Designing a minibinder against a four helix bundle protein

A lone tryptophan sits among isoleucines and leucines on the surface of a four helix bundle protein from the Microgenomates group, with an arginine on one side and glutamates on the other. This patch is the target site for a helical minibinder of 92 residues. All structures and binding outcomes described here are computed predictions, not laboratory measurements.

Target sequence: MISTKQRLEDRLPILLRSVVRLCKKYQTELIAKRIIPQLVASIGSIGANYQEATAAMSKKDFVKCLKIARKEARESIIWLEGMDELSDGADKQIPEITQEVKEVSYILTSIISKTES

Starting binder: GPTREELKLRILEYFEERFPALFGSGAEFFLALLKVINALFRAQDAALRSSSSSRRRRARRGRRRFTADDFRDAARATGALSEDEIDAALSV

Here is the predicted structure of the unmutated complex.
Amino acid sequence: MISTKQRLEDRLPILLRSVVRLCKKYQTELIAKRIIPQLVASIGSIGANYQEATAAMSKKDFVKCLKIARKEARESIIWLEGMDELSDGADKQIPEITQEVKEVSYILTSIISKTES
Amino acid sequence: GPTREELKLRILEYFEERFPALFGSGAEFFLALLKVINALFRAQDAALRSSSSSRRRRARRGRRRFTADDFRDAARATGALSEDEIDAALSV
């Protein structure tokens, strides 16, 4: 994954590409087919809501968009845990991606907390 | 016959069809149920290796159909569902 010094706007497209590449490895697995659309949608929504936040016209709307992005990040982690369950923990790419999403969630929480204080 | 993945999917779909509100509550219930289903198959695999002929016969039967008790035991072993969630899943 890219260095933690990079801004979220740069990290989120890279994260989405990583998730898409991961999903391609499992695209023929029956139960993975149930997880993949949900995972890709929620990862993509992190970026979409973050971009909406950067264009927000008010502090209230900015925080609202970031909270939605954080909710999508938390949901993504659950879907990634589902992929990890299917692979019996054998795919080390999954915990690496999961850790990146957790870091995104932590950064979003920090921004929200600073903005609301 | 059906593959293990096909059997797991059938069990998932069975609960999704009977408890759409629980699955509609999001990814957490889906993940919990997936963990329970995997635990069911792990218990079956362990029983097939058992020295008990009674457990081996039950495990072979379970390859076609799991019982409510099998589900309850697996769910409790995983800790993935609360007792209320287990009772709700089995009440139908």

The binder's first helix lies against target residues Leu30, Ile31 and Arg34. Its second helix crosses the tryptophan, Trp79, and extends toward the target's Glu85. Each trial alters the best design so far, called the baseline, and is compared with it.

Trial 1 makes the change K35R, and predicted binding is unchanged. In the binder's second helix, Lys35 rests against target Glu85, whereas arginine also forms salt bridges with Glu81 and Glu85. Exposed charge pairs often repay little more than the cost of displacing water, which may apply here. Lysine stays.

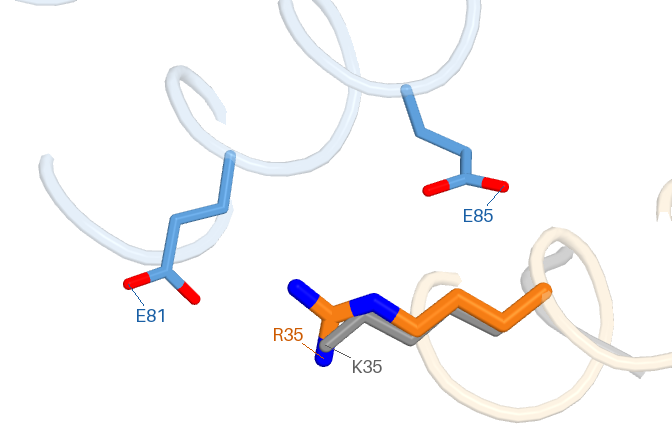
K35R beside target Glu81 and Glu85, with the old side chain in gray, the new one in orange and target residues in blue. Dashes in these pictures mark polar contacts in a single prediction; the text counts only contacts that most of the models share.

Trial 2, A68P, has no appreciable predicted effect. Neither alanine nor proline at this position in the binder's fourth helix makes lasting contact with the target, and the baseline stands.

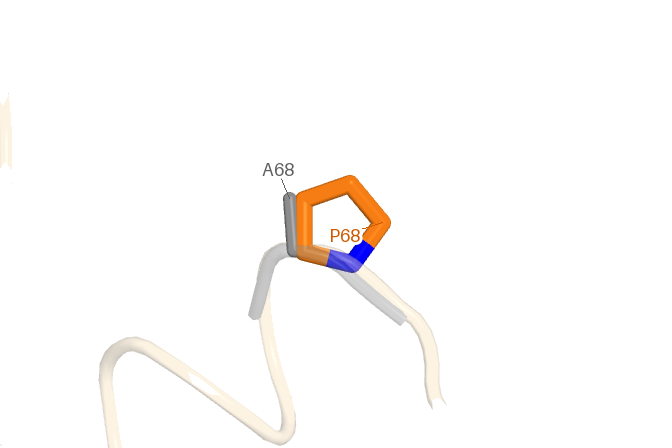
A68P, with no target residue close enough to show.

Trial 3 combines L7Q, R10E and I11L, and the design is predicted to bind better. All three lie in the binder's first helix, and none engages the target before or after. They may adjust how that helix sits, but their contacts do not explain the gain, and no single change can take the credit. This design becomes the baseline.

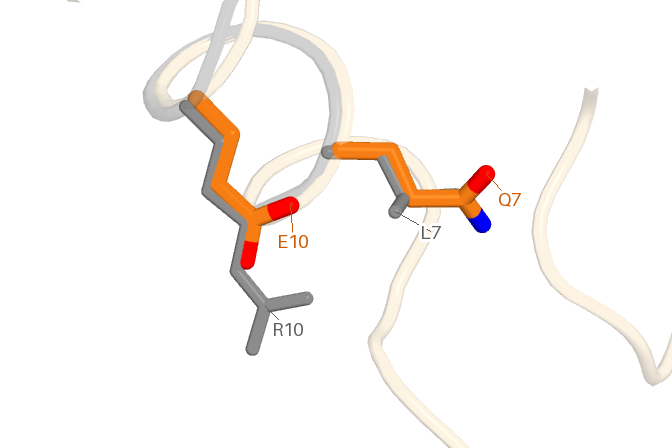
L7Q and R10E, with no target residue within drawing range.

Trial 4 brings together E13K, E28N and L34H, for a large predicted loss. In the baseline, binder Glu13 forms a salt bridge with target Arg34, Glu28 leans on target Ile78, and Leu34 nestles among target Ile31, Gly82, Glu85 and Leu86. The variant cannot be placed reliably on the target, so its contacts are unknown. A positive lysine facing arginine and a polar histidine in a largely nonpolar patch are both plausible causes. The set is discarded.

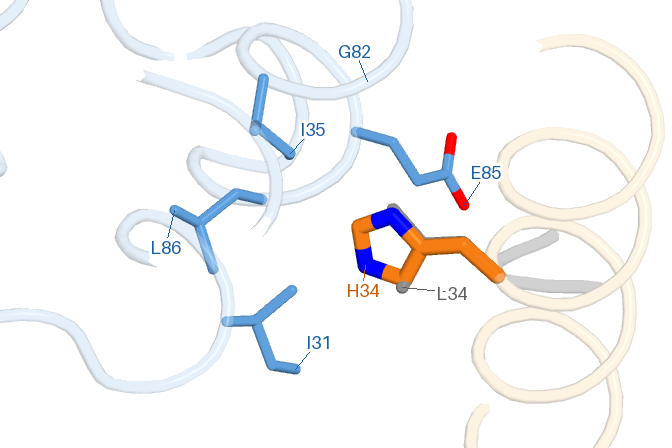
L34H among target Ile31, Ile35, Gly82, Glu85 and Leu86.

With E13F in trial 5, predicted binding is reduced. The salt bridge from the binder's first helix to target Arg34 gives way to a phenylalanine that only grazes the arginine. An uncharged ring making so little contact seems a poor substitute for a carboxylate, and Glu13 is retained.

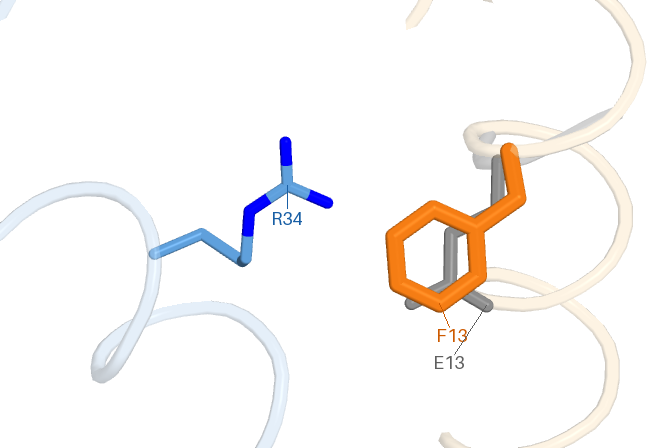
E13F next to target Arg34.

Trial 6 introduces E5K, which is predicted to be harmful. Glu5, early in the binder's first helix, sits near the like charge of target Glu29, but it also lies against Leu30 and Ile31 and forms a hydrogen bond to the Ile31 backbone. Lysine makes a salt bridge with Glu29 and gives up the rest. The packing and backbone bond appear to be worth more than the matched charges, so Glu5 stays.

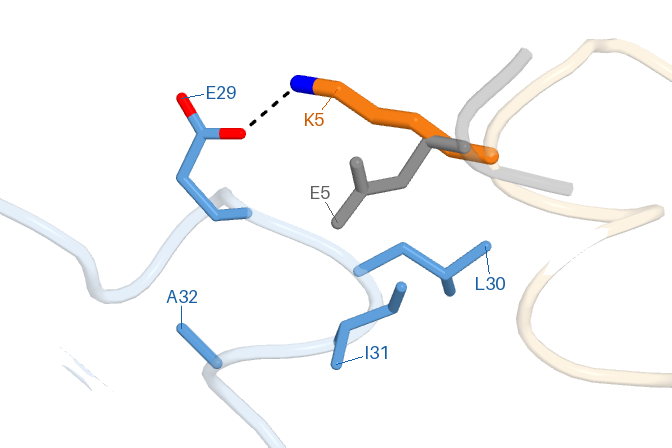
E5K with target Glu29, Leu30, Ile31 and Ala32.

In trial 7, L34Y leaves predicted binding about the same. Tyrosine in the binder's second helix keeps leucine's contacts with target Ile31, Glu85 and Leu86 but loses Gly82, while binder Leu9 gains contact with target Arg34. The position evidently has room for an aromatic ring without rewarding it. The baseline keeps leucine.

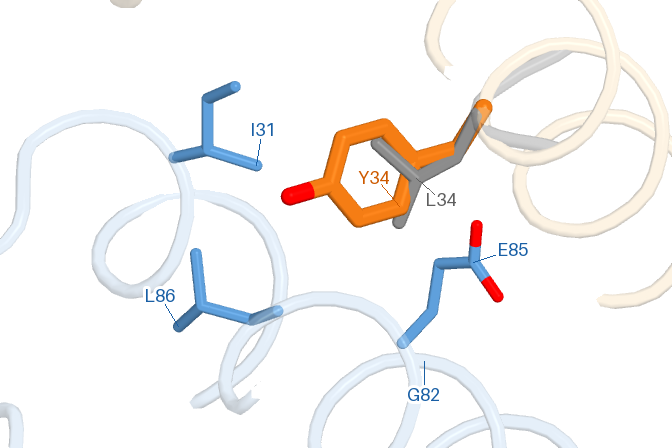
L34Y among target Ile31, Gly82, Glu85 and Leu86.

Trial 8 tests P20Q, and the predicted effect is positive. Neither residue holds a contact with the target, so the interface offers no direct explanation. Proline lacks a backbone amide hydrogen and constrains helical geometry, and glutamine may let this part of the binder's first helix settle more favorably. The change joins the baseline.

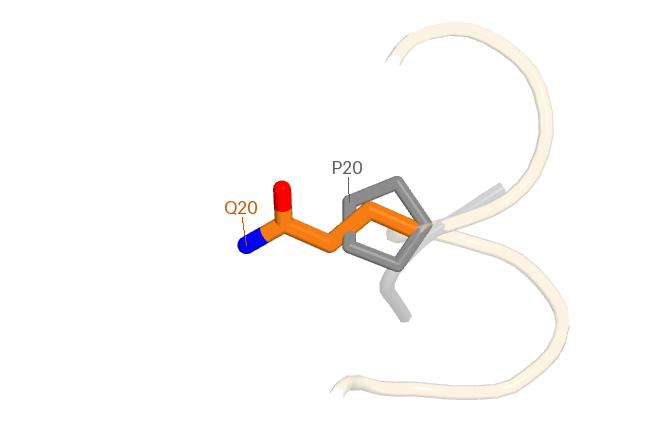
P20Q, with no target residue near enough to draw.

Trial 9 makes E13D, E16L and R65Q, which together are predicted to be harmless. Binder Asp13 preserves the salt bridge to target Arg34 despite its shorter reach. Binder Glu16 also pairs with that arginine, but Leu16 merely brushes it. Position 65 lies in a binder loop and stays out of contact, while binder Leu9 picks up target Leu30. The Glu16 bridge thus seems dispensable in this combination, but nothing is carried forward.

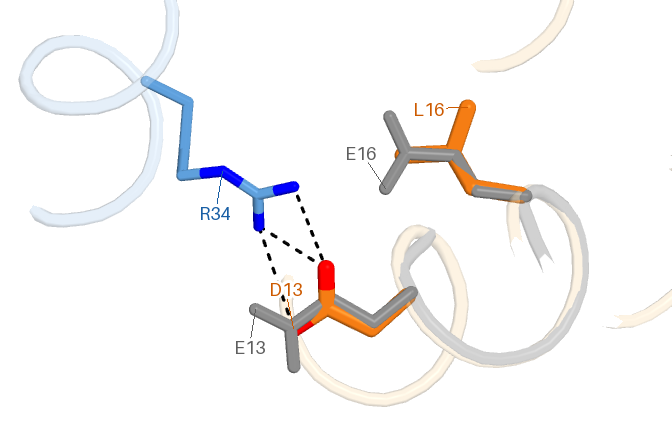
E13D and E16L beside target Arg34.

The E16A variant of trial 10 is predicted to bind worse. Alanine loses touch with target Arg34 altogether, although binder Leu9 again gains target Leu30. The missing salt bridge is a likely cause, provided that something made up for it in trial 9, perhaps leucine's greater bulk or the accompanying changes. Glu16 remains.

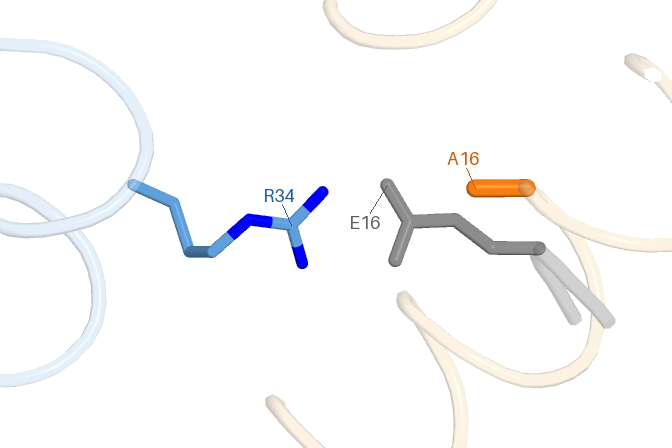
E16A and target Arg34.

Trial 11, A89I, brings neither a predicted gain nor a loss. The larger side chain in the binder's fifth helix finds no stable partner on the target, just as alanine finds none, and it is not adopted.

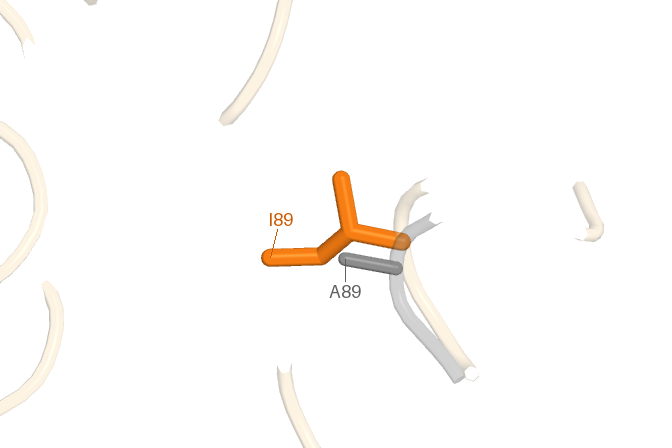
A89I, with no target residue in range.

Predicted binding is unchanged by R42Y in trial 12. Arg42 in the binder's second helix forms a salt bridge with target Glu85, whereas tyrosine makes no persistent contact. Taken with trial 1, this suggests that charge pairing along the acidic edge of the site counts for little. The baseline is kept.

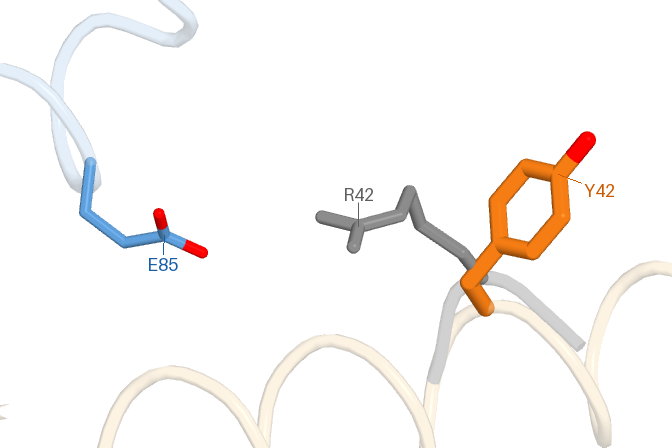
R42Y and target Glu85.

Trial 13 makes E28A, and the predicted effect is neutral. Glu28 in the binder's second helix lies against target Ile78, which alanine scarcely reaches. Contact between a flexible, charged side chain and a nonpolar one probably contributes little here. The change is set aside.

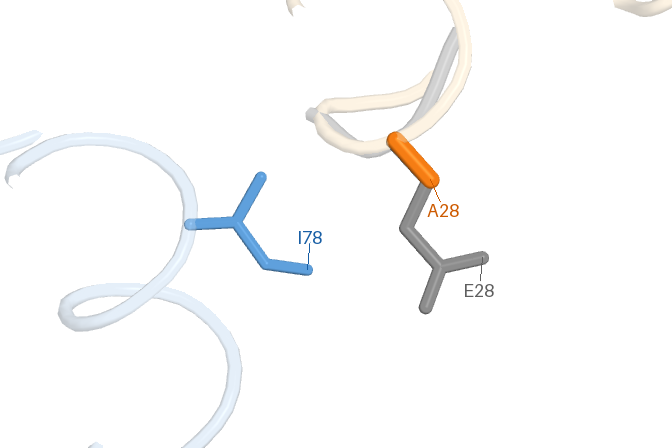
E28A next to target Ile78.

Trial 14 combines L33I, E83D and I86A, and predicted binding is greatly reduced. Position 33 is in the binder's second helix and the others are in its fifth. None has a lasting target contact in either design, so contacts do not account for the result. A beta-branched isoleucine, a shorter acid and a smaller nonpolar side chain could each weaken the binder's own fold. All three are dropped.

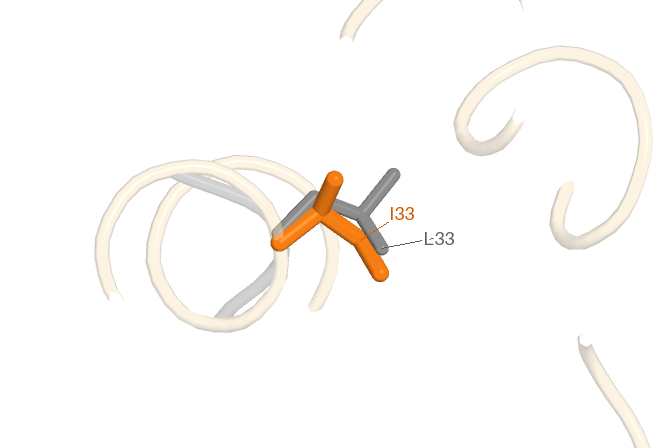
L33I, with no target residue close enough to appear.

In trial 15, L9W gives a predicted loss. Leu9 in the binder's first helix touches target Ile31, and tryptophan spreads across Leu30, Ile31 and Arg34. At the same time, binder Glu6 loses its contact with target Leu30, and binder Glu13 loses its salt bridge to Arg34. The large ring appears to win its surface at the expense of its neighbors, and leucine stays.

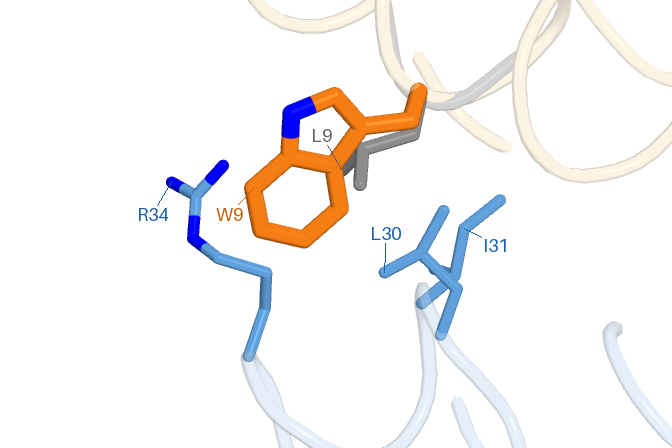
L9W with target Leu30, Ile31 and Arg34.

Trial 16 introduces E13D, F30A and R55S, and the design is predicted to bind far worse. Binder Asp13 still pairs with target Arg34, and position 55 in the third helix remains off the interface. Binder Phe30, in the second helix, fits against target Arg34, Ile35 and Trp79, but alanine reaches only Trp79. Binder Glu5 and Leu34 also lose hold of target Ile31. The missing ring is the leading suspect, though this trial alone cannot separate the changes. None is kept.

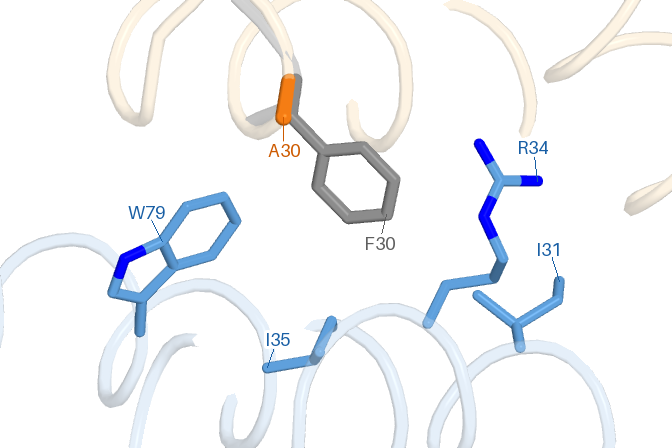
F30A among target Ile31, Arg34, Ile35 and Trp79.

For P2L, L12F and E16L in trial 17, the predicted effect is strongly negative. Binder position 2, in a loop, is out of contact either way. In the first helix, Phe12 loses leucine's faint touch on target Ile31, Leu16 loses the bridge to target Arg34, and Glu5 gives up its packing and backbone bond with Ile31.

New contacts form from binder Leu9 to target Leu30, from Asn38 to the backbone of target Glu85, and from Arg42 to target Asp88, but they do not rescue the design. The pattern suggests that the binder has shifted. Since E16L is tolerated in trial 9, it cannot simply be assigned the blame. The baseline stands.

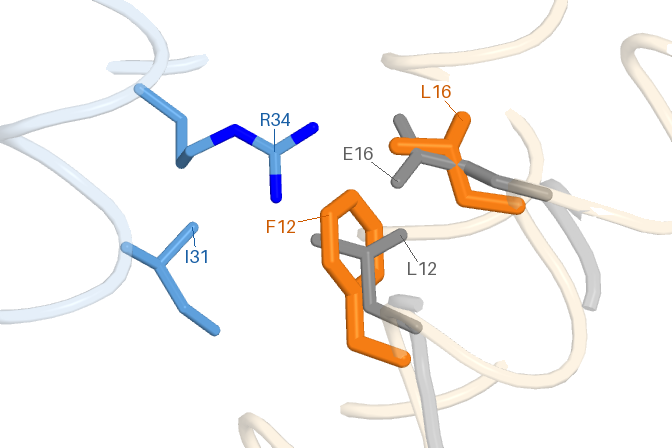
E16L and L12F with target Ile31 and Arg34.

Trial 18 makes F30A alone, and the predicted loss is large. Alanine again keeps only target Trp79, losing Arg34 and Ile35, and binder Glu5 loses its hydrogen bond to the target's Ile31 backbone. This change is therefore enough to produce a loss like that of trial 16. The phenylalanine ring probably anchors the binder by filling the space between the tryptophan, the isoleucine and the arginine. Phe30 is retained.

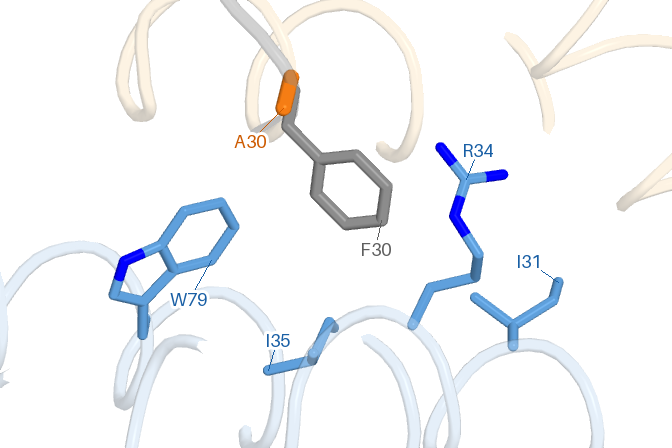
F30A with target Ile31, Arg34, Ile35 and Trp79.

The best design overall is the baseline set in trial 8, carrying L7Q, R10E, I11L and P20Q. It is predicted to bind better than the start, and its interface is modelled with confidence.

Final binder: GPTREEQKLELLEYFEERFQALFGSGAEFFLALLKVINALFRAQDAALRSSSSSRRRRARRGRRRFTADDFRDAARATGALSEDEIDAALSV

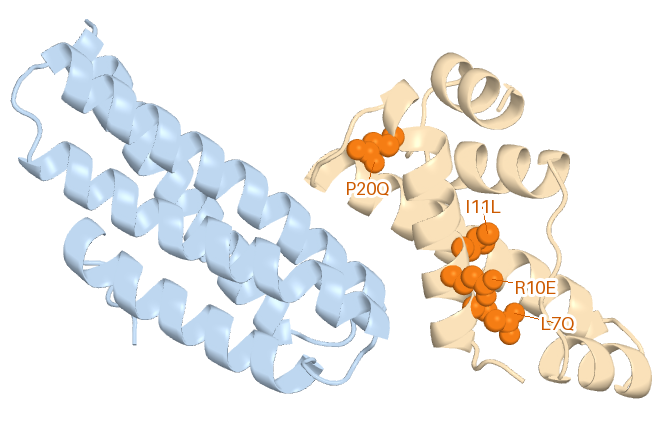
The final complex, with the target in pale blue, the binder in pale orange and the side chains that differ from the start as orange spheres.

Against this target, the predictions favor a large nonpolar side chain, here phenylalanine, at binder position 30 to meet target Arg34, Ile35 and Trp79. They favor acids facing Arg34, with glutamate or apparently aspartate at binder position 13 and, less strictly, glutamate at 16. Around target Ile31, they favor binder Glu5 with its backbone hydrogen bond, leucine over tryptophan at position 9, and either leucine or tyrosine at 34. Salt bridges to target Glu81 and Glu85 make little predicted difference.

The predictions argue against shrinking binder Phe30 to alanine, crowding the first helix, or trading packing and a backbone bond for a charge pair. They also argue against treating positions outside the interface as free to change, since both predicted gains and one large predicted loss arise from residues with no lasting contact with the target.